Editing a minibinder against UPF0125 protein HOH24_07850

The target was the UPF0125 protein HOH24_07850 from Gammaproteobacteria.

Target sequence: MSEPTITVEVAYALPNCQHVEVLQLARGVTAREALALSGLPAGFPEIDVQGCPLGVFGRRVNDDCVLQSGDRLEIYRPLTNNPRETRRRLAAEGKMKSSIAKAAEKRR

Starting minibinder sequence: VSRRYRIVRRLRFRDPELDATFTATLLKDEDGEYYVMAIVDSSPKVSPEITADFRAQAYRELEELAEL

Folding the sequences together gives this model.
């Protein structure tokens, strides 16, 4: 047993940005515990710390899932947290794919 | 009391020029509420603006599926 702690990432993604926090946590930490120990709930009060769905590398996990070093915990958020913004997007939806292509072209 | 979720949709696409991959999962709970996780995995050379653009587009595509 070489380390009393593990390194995990906790990721929270919004429509306009994503945040990844790197934590050193005790071995045996669960997914729900890691969220509660992160700084993300303080920065994003809308996070349902006790009830939001959680994932690891694109897979849904239970609250009691024991994390391993190198895991990335992913915080699911409600899709409909901004109904006014949703309506505005529907009005403009025909341009979505070209925005990604233009961003990639700029990178060239 | 654990809640049940089903995966409604997964999206994955990448930009080989940026070495960036977007991955998103849309869940629906037993009450019909939708939840999303959408993240960009990219090299350190990819700017935050580029990751935001990728995520915003895929997020909008997931919203179209959920807002029927």
């Amino acid at each position: 047993m070489s380390e009393p702690t593990i390194t995990v990432e906790v990721a929270y993604a919004l429509p306009n940005c994503q945040h990844v926090e790197v934590l050193q946590l005790a071995r045996g930490v669960t997914a729900r515990e890691a969220l509660a120990l992160s700084g993300l709930p303080a920065g994003f009060p809308e996070i349902d710390v006790q009830g939001c769905p959680l994932g690891v590398f694109g897979r849904r996990v239970n609250d009691d899932c024991v994390l391993q070093s190198g895991d990335r915990l992913e915080i699911y958020r409600p899709l409909t947290n901004n109904p006014r913004e949703t309506r505005r997007r529907l009005a403009a939806e025909g341009k979505m794919k070209s925005s990604i292509a233009k961003a990639a072209e700029k990178r060239r | 009391v654990s809640r049940r979720y089903r995966i409604v949709r997964r999206l994955r696409f990448r930009d080989p020029e940026l070495d960036a991959t977007f991955t998103a999962t849309l869940l629906k709970d037993e009450d019909g509420e939708y939840y999303v996780m959408a993240i960009v995995d990219s090299s350190p050379k990819v700017s935050p603006e580029i990751t935001a653009d990728f995520r915003a587009q895929a997020y909008r595509e997931l919203e179209e599926l959920a807002e029927l």

Nothing was measured in a lab: every structure and every effect on binding was a computer prediction.

The starting design served as the first template, the best design so far, and received T25Y/F54Y. The binder's Thr25, on its second strand, rested against target Tyr76, while its helix residue Phe54 had no lasting contact. The modeled complex suggested that the pair loosened binding. Tyr25 touched target Gly58 as well as Tyr76, and the binder shifted. The larger ring may have fitted poorly, though F54Y could also have contributed.

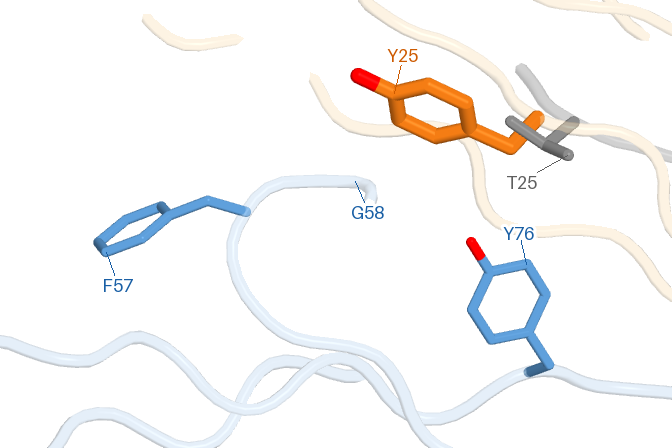
T25Y beside target Phe57, Gly58 and Tyr76, with the old side chain gray, the new one orange and target residues blue. These views use one predicted model apiece and draw its polar contacts as dashes; the discussion ignores those that don't recur across predictions.

E33L/M37K/I39Y changed the binder's third strand. Glu33 had no regular partner, but Met37 lay against target Ala11, Glu74 and Tyr76, and Ile39 against target Gln18 and Arg72. By the model's reckoning, this mutant was a far weaker binder than the template. It could not be placed reliably, leaving no contacts to read. Burying a charge at 37 or adding bulk at 39 might have been responsible.

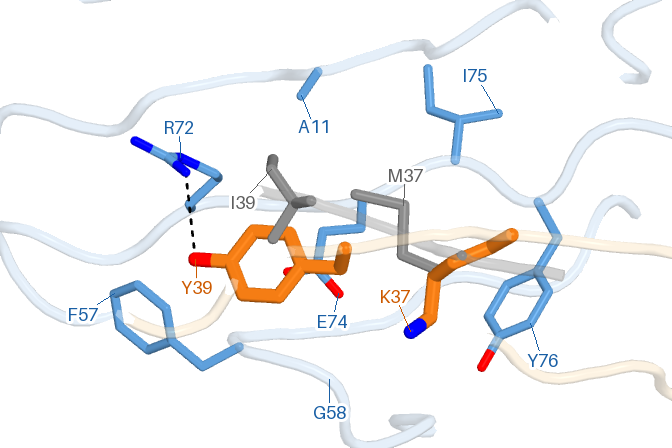
I39Y and M37K near target Ala11, Arg72, Glu74 and Tyr76.

Q57R/E67P altered binder Gln57 in the helix and Glu67 in the tail, neither in steady contact with the target. With the template as the baseline, predicted affinity stayed about level, and the edits were not kept. Neither new residue found a partner. The binder moved and shed some contacts elsewhere, apparently at little cost.

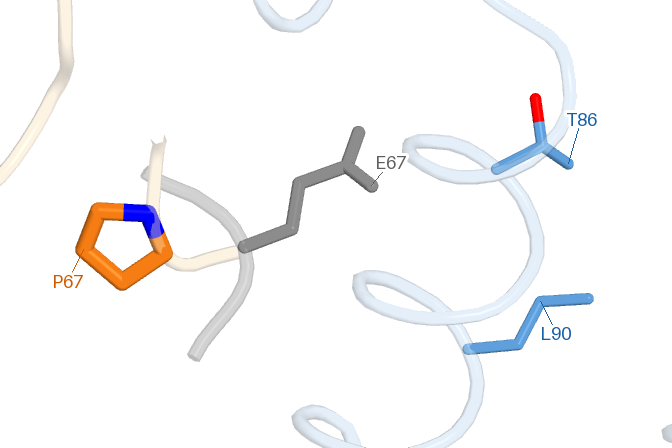
E67P with target Thr86 and Leu90.

A38P/K45P put prolines at binder Ala38, a third-strand residue that grazed target Ala13 and Gln18, and at Lys45, a loop residue with no stable contact. Of the two designs, the better predicted binder was the template, by far. The mutant had no dependable placement. Proline lacks a backbone NH and suits loops better than strands, making A38P the likelier cause.

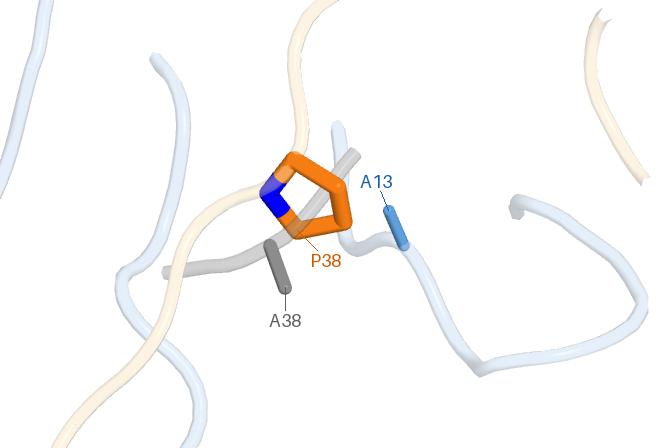
A38P next to target Ala13.

Y35G/I39M/R60L touched both the third strand and the helix. Binder Tyr35 lay across target Pro53, Tyr76, Arg77 and Pro78, Ile39 met target Gln18 and Arg72, and the binder's Arg60 brushed target Leu90 and Glu93. The prediction was that affinity would fall should the binder carry these edits. In a shifted pose, Met39 met target Ala11 and Gln18, and Leu60 met target Thr86 and Leu90, but Gly35 hardly reached its old patch. Losing the ring plausibly outweighed the gains.

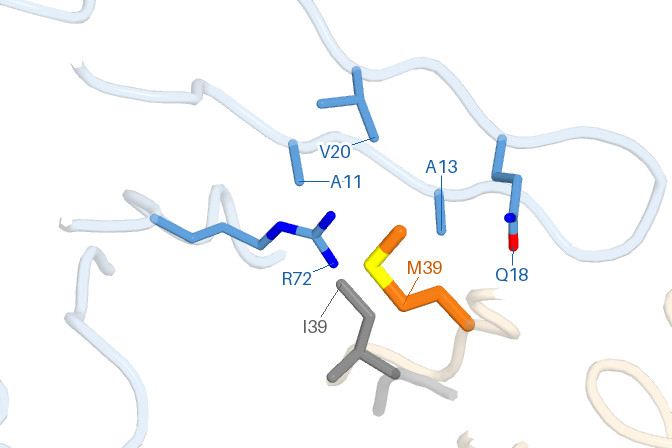
I39M among target Ala11, Ala13, Gln18, Val20 and Arg72.

Y35W/D41R enlarged that same ring and reversed the charge of binder Asp41, which formed a salt bridge with target Arg72. The modeled complex suggested little change in binding, so the template stayed. Trp35 kept the tyrosine's contacts and added target Cys52. Arg41 paired with target Glu9 but sat near the positive Arg72. A gain and a loss may have canceled, or both edits may have mattered little.

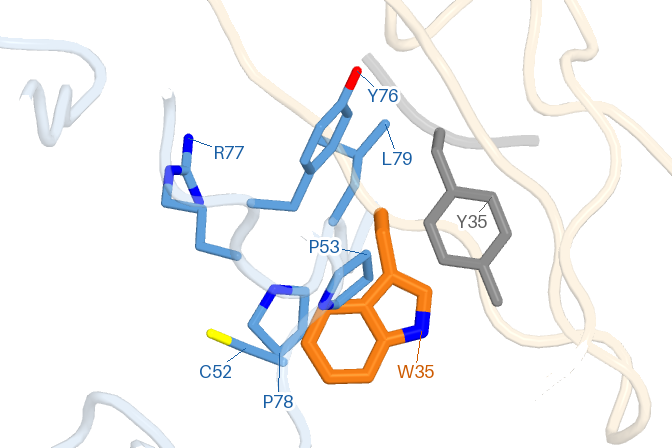
Y35W against target Cys52, Pro53 and Tyr76 through Leu79.

R10Y/Y35P replaced binder Arg10, which hydrogen-bonded from the first strand to the backbone of target Gly58, and Tyr35, with its broad footing around target Pro53 and Tyr76. The model judged this mutant a much weaker binder than the template and found no trustworthy pose. Proline probably both emptied the ring's site and distorted the strand, although losing Arg10 may have added to the damage.

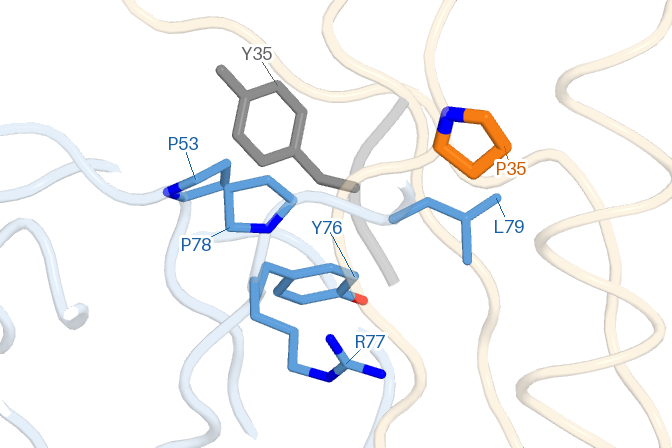
Y35P laid onto the template's pose, with target Pro53 and Tyr76 through Leu79.

D15E/I39R changed binder Asp15, a first-strand residue without a target partner, and Ile39, which leaned on target Gln18 and Arg72. Relative to the template, the edits sharply lowered predicted affinity. Arg39 reached target Phe57 and Gly58 and formed a salt bridge with Glu74, but the binder moved and lost its hydrogen bonds from Arg10 and Val40. The new charge pair may have come at the price of a better overall fit.

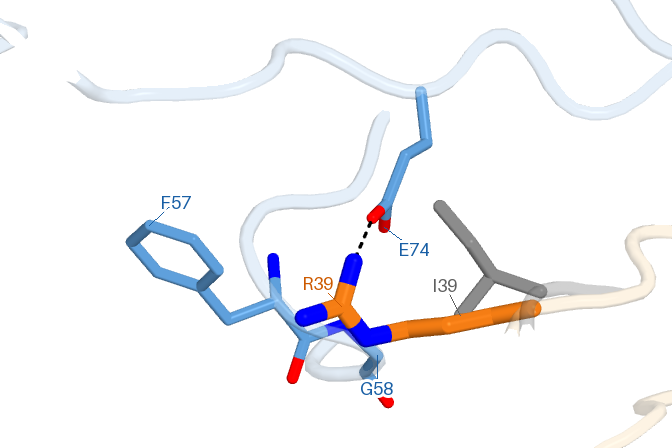
I39R with target Phe57, Gly58 and Glu74, the old binder laid onto the new pose.

Y35W/V36A edited neighbors on the third strand. Binder Tyr35 covered target Pro53 and Tyr76 through Pro78, while Val36 touched target Arg77 and Leu79 and shared a backbone hydrogen bond with Arg77. Between template and mutant, the better predicted binder was the mutant, which became the new template. Trp35 again added target Cys52, and Ala36 kept the backbone bond and Leu79 contact but no longer pressed on Arg77. The binder resettled, so the smaller alanine may have let it benefit from the larger ring, though neither edit was tested alone.

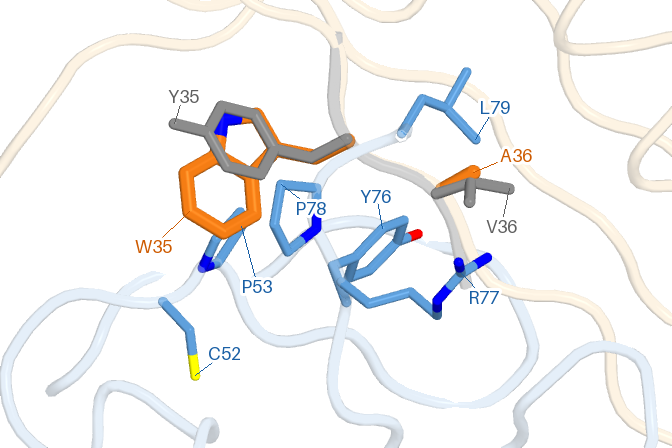
Y35W and V36A with target Cys52, Pro53 and Tyr76 through Leu79, the old binder laid onto the new pose.

M37F/Y59F introduced two phenylalanines. Binder Met37 now touched target Glu74 and Tyr76, while Tyr59 in the helix lay against target Leu14, Pro15 and Arg77 and hydrogen-bonded to the backbone of Ala13. With these edits, affinity was expected to rise, and both were carried forward. As the pose adjusted, Phe37 regained target Ala11, and Phe59 exchanged the hydrogen bond for packing against target Ala13. Plain nonpolar rings seemed to suit the surface around these two alanines.

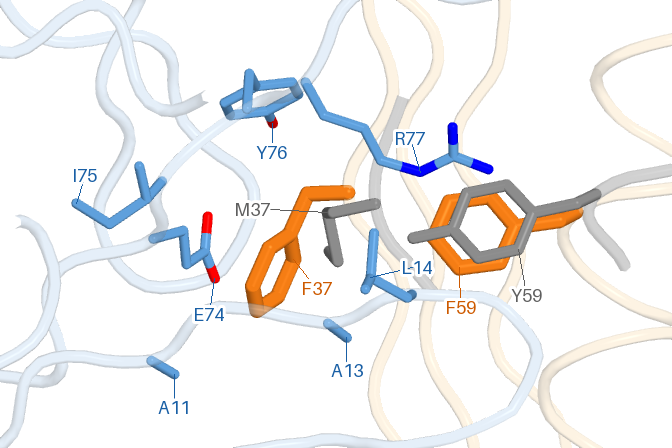
Y59F and M37F with target Ala11, Ala13, Leu14, Glu74, Tyr76 and Arg77, the old binder laid onto the new pose.

In F22T/K45P/R55M, only binder Arg55 had steady target contacts. From the helix, it hydrogen-bonded to the target backbone from Leu14 through Cys17, and to Gln18. The modeled complex suggested tighter binding, and this mutant became the template. In a shifted pose, Met55 nestled against target Ala13 and Pro15 through Gln18, perhaps covering that loop without the cost of stripping water from a charge. Binder Thr22 and Pro45 made no lasting contact but could have helped indirectly. That K45P was tolerated here pointed further to A38P as the earlier problem.

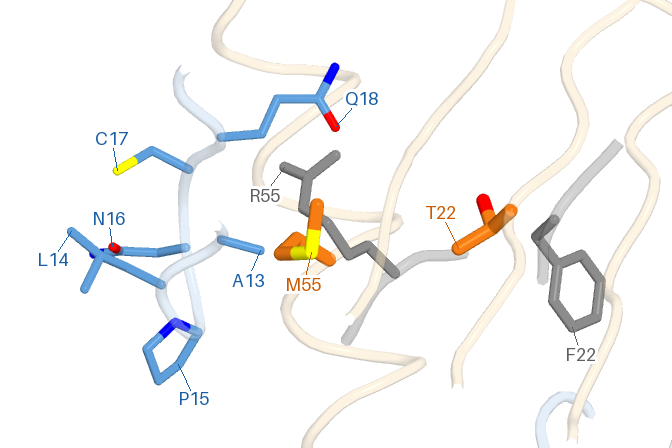
R55M and F22T with target Ala13 through Gln18.

L27Y/A66L enlarged binder Leu27, which sat on target Pro53 and Tyr76 from the second strand, and Ala66, which skimmed target Leu79 from the helix. By the model's estimate, the mutant bound far more weakly than the template. Tyr27 hydrogen-bonded to target Tyr76 but left Pro53, and Leu66 reached target Leu79 and Pro83. Binder Thr25, Tyr34 and Trp35 all lost packing, suggesting that the added bulk crowded out existing contacts.

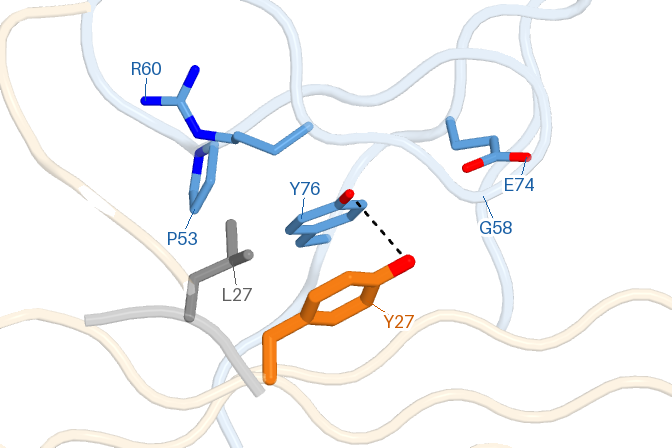
L27Y near target Pro53, Gly58, Arg60, Glu74 and Tyr76.

Y34P/L65A replaced binder Tyr34, which held target Leu79 through packing and a backbone hydrogen bond, and Leu65, a helix residue with no steady partner. Against the template, the pair lowered computed affinity. Pro34 kept both interactions, so the contacts did not explain the drop. A strained third strand or a less well supported helix was possible.

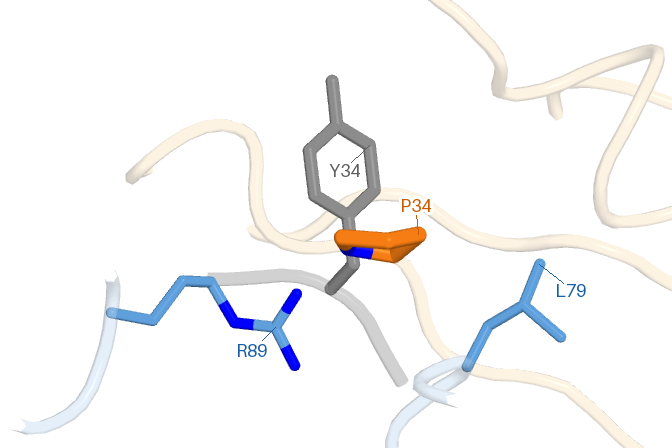
Y34P with target Leu79 and Arg89.

L26V/F59Y shortened binder Leu26, at the fringe of target Leu79, and restored the hydroxyl on Phe59, which touched target Ala13, Leu14, Pro15, Arg77 and Leu79. Of the two, the template was the better binder in the prediction. Val26 settled against target Leu79. Tyr59 regained its hydrogen bond to target Ala13 but left Arg77, and binder Met55 lost target Asn16 and Cys17. Accommodating the hydroxyl may have disturbed nearby packing, consistent with the earlier gain when Y59F was included.

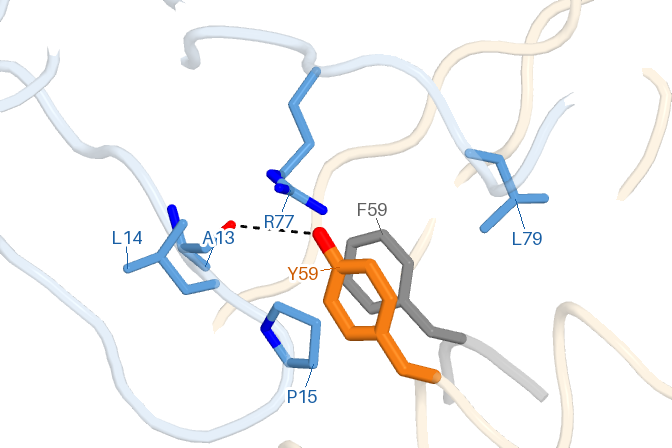
F59Y among target Ala13, Leu14, Pro15, Arg77 and Leu79.

R3Y/T25Y changed binder Arg3, whose backbone hydrogen-bonded to target Arg60, and Thr25, still resting on target Tyr76. Should the binder carry both tyrosines, the model indicated, its affinity would fall steeply. Tyr3 lost touch with the target, Tyr25 again added target Gly58, and binder Trp35 slipped off target Cys52. Both mutants containing T25Y had fared poorly, hinting at limited room there, although each carried another edit.

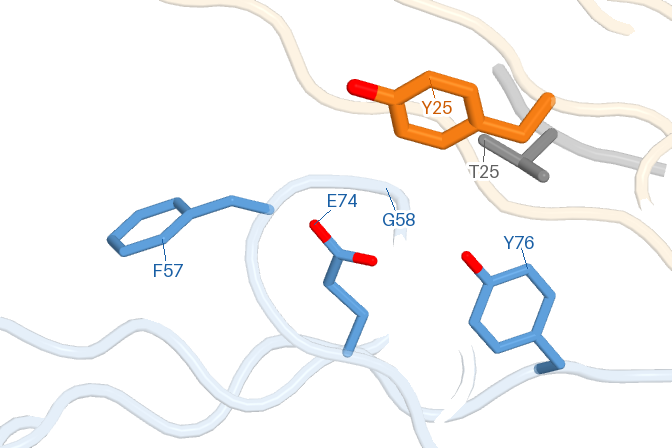
T25Y beside target Phe57, Gly58, Glu74 and Tyr76.

E61R/L68Q altered binder Glu61 in the helix and Leu68 at the chain's end, neither of which engaged the target. The modeled complex suggested essentially unchanged binding, and the template was retained. The pose shifted and binder Leu62 met target Leu79, but the new side chains stayed unengaged, which probably explained the indifference.

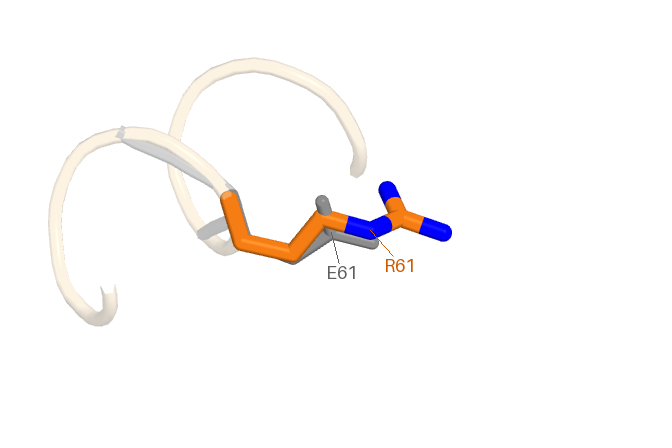
E61R, the old binder laid onto the new pose, with no target residue close enough to draw.

F37M/L65A/L68Q reverted binder Phe37, which covered target Ala11, Glu74 and Tyr76, and replaced two leucines outside the interface. The model rated this mutant a far weaker binder than the template. Met37 missed target Ala11, and binder Phe59 lost target Leu79. The ring likely filled its site better, but L65A had also appeared in an earlier losing mutant and could have shared the blame.

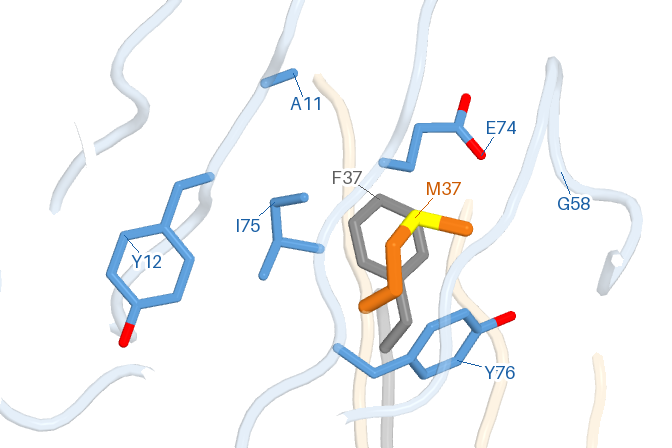
F37M near target Ala11, Tyr12, Glu74 and Tyr76.

F13Y/E64F changed binder Phe13 on the first strand and Glu64 in the helix, both without lasting target contacts. Taking the template as the baseline, the edits lowered predicted affinity. Neither new residue gained a partner, so the contacts offered no explanation.

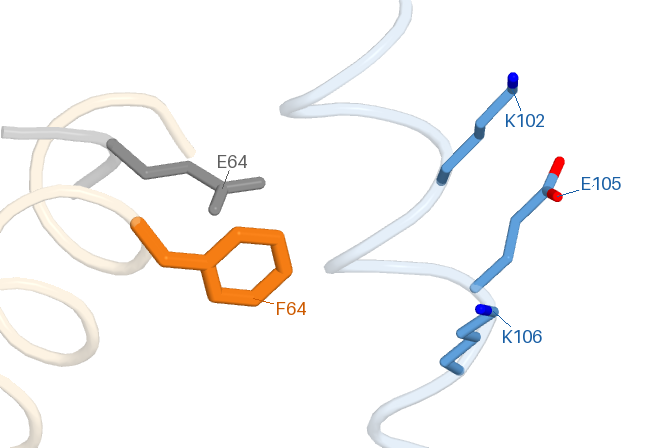
E64F with target Lys102, Glu105 and Lys106.

The best design overall carried F22T/Y35W/V36A/M37F/K45P/R55M/Y59F. It was predicted to bind far better than the starting design, with a confidently modeled interface.

Its sequence: VSRRYRIVRRLRFRDPELDATTTATLLKDEDGEYWAFAIVDSSPPVSPEITADFMAQAFRELEELAEL

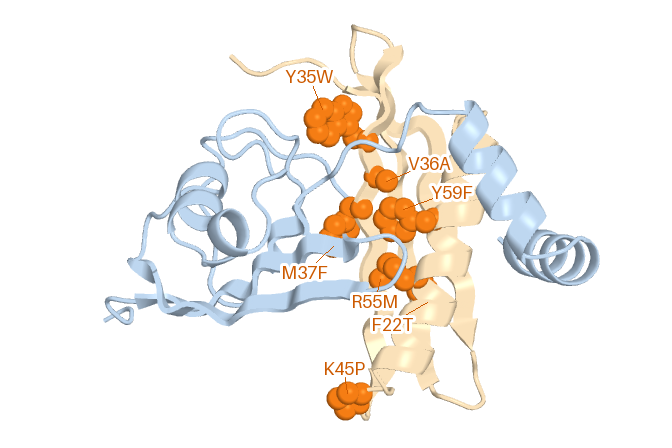
The whole final complex, with the target pale blue, the binder pale orange and side chains that differ from the start as orange spheres.

The predictions favored a binder that gripped this target with both its third strand and its helix. On the strand, binder positions 34 and 36 made backbone hydrogen bonds to target Leu79 and Arg77. The preferred side chains were a large aromatic at 35, reaching target Cys52 and Pro53, a small alanine at 36, and phenylalanine at 37, spanning target Ala11, Glu74 and Tyr76. On the helix, nonpolar Met55 and Phe59 were favored over hydrogen-bonding residues along target Ala13 through Gln18. Binder Thr25, Leu27 and Ile39 were best left as they were.

Because the edits came in groups, these preferences remained inferences. The predictions disfavored mutants with proline in the third strand, glycine at 35, positive charge at 37 or 39, or tyrosine at 25 or 27. They generally rewarded close nonpolar packing around an intact strand, and a new hydrogen bond or salt bridge did not appear to make up for disturbing it.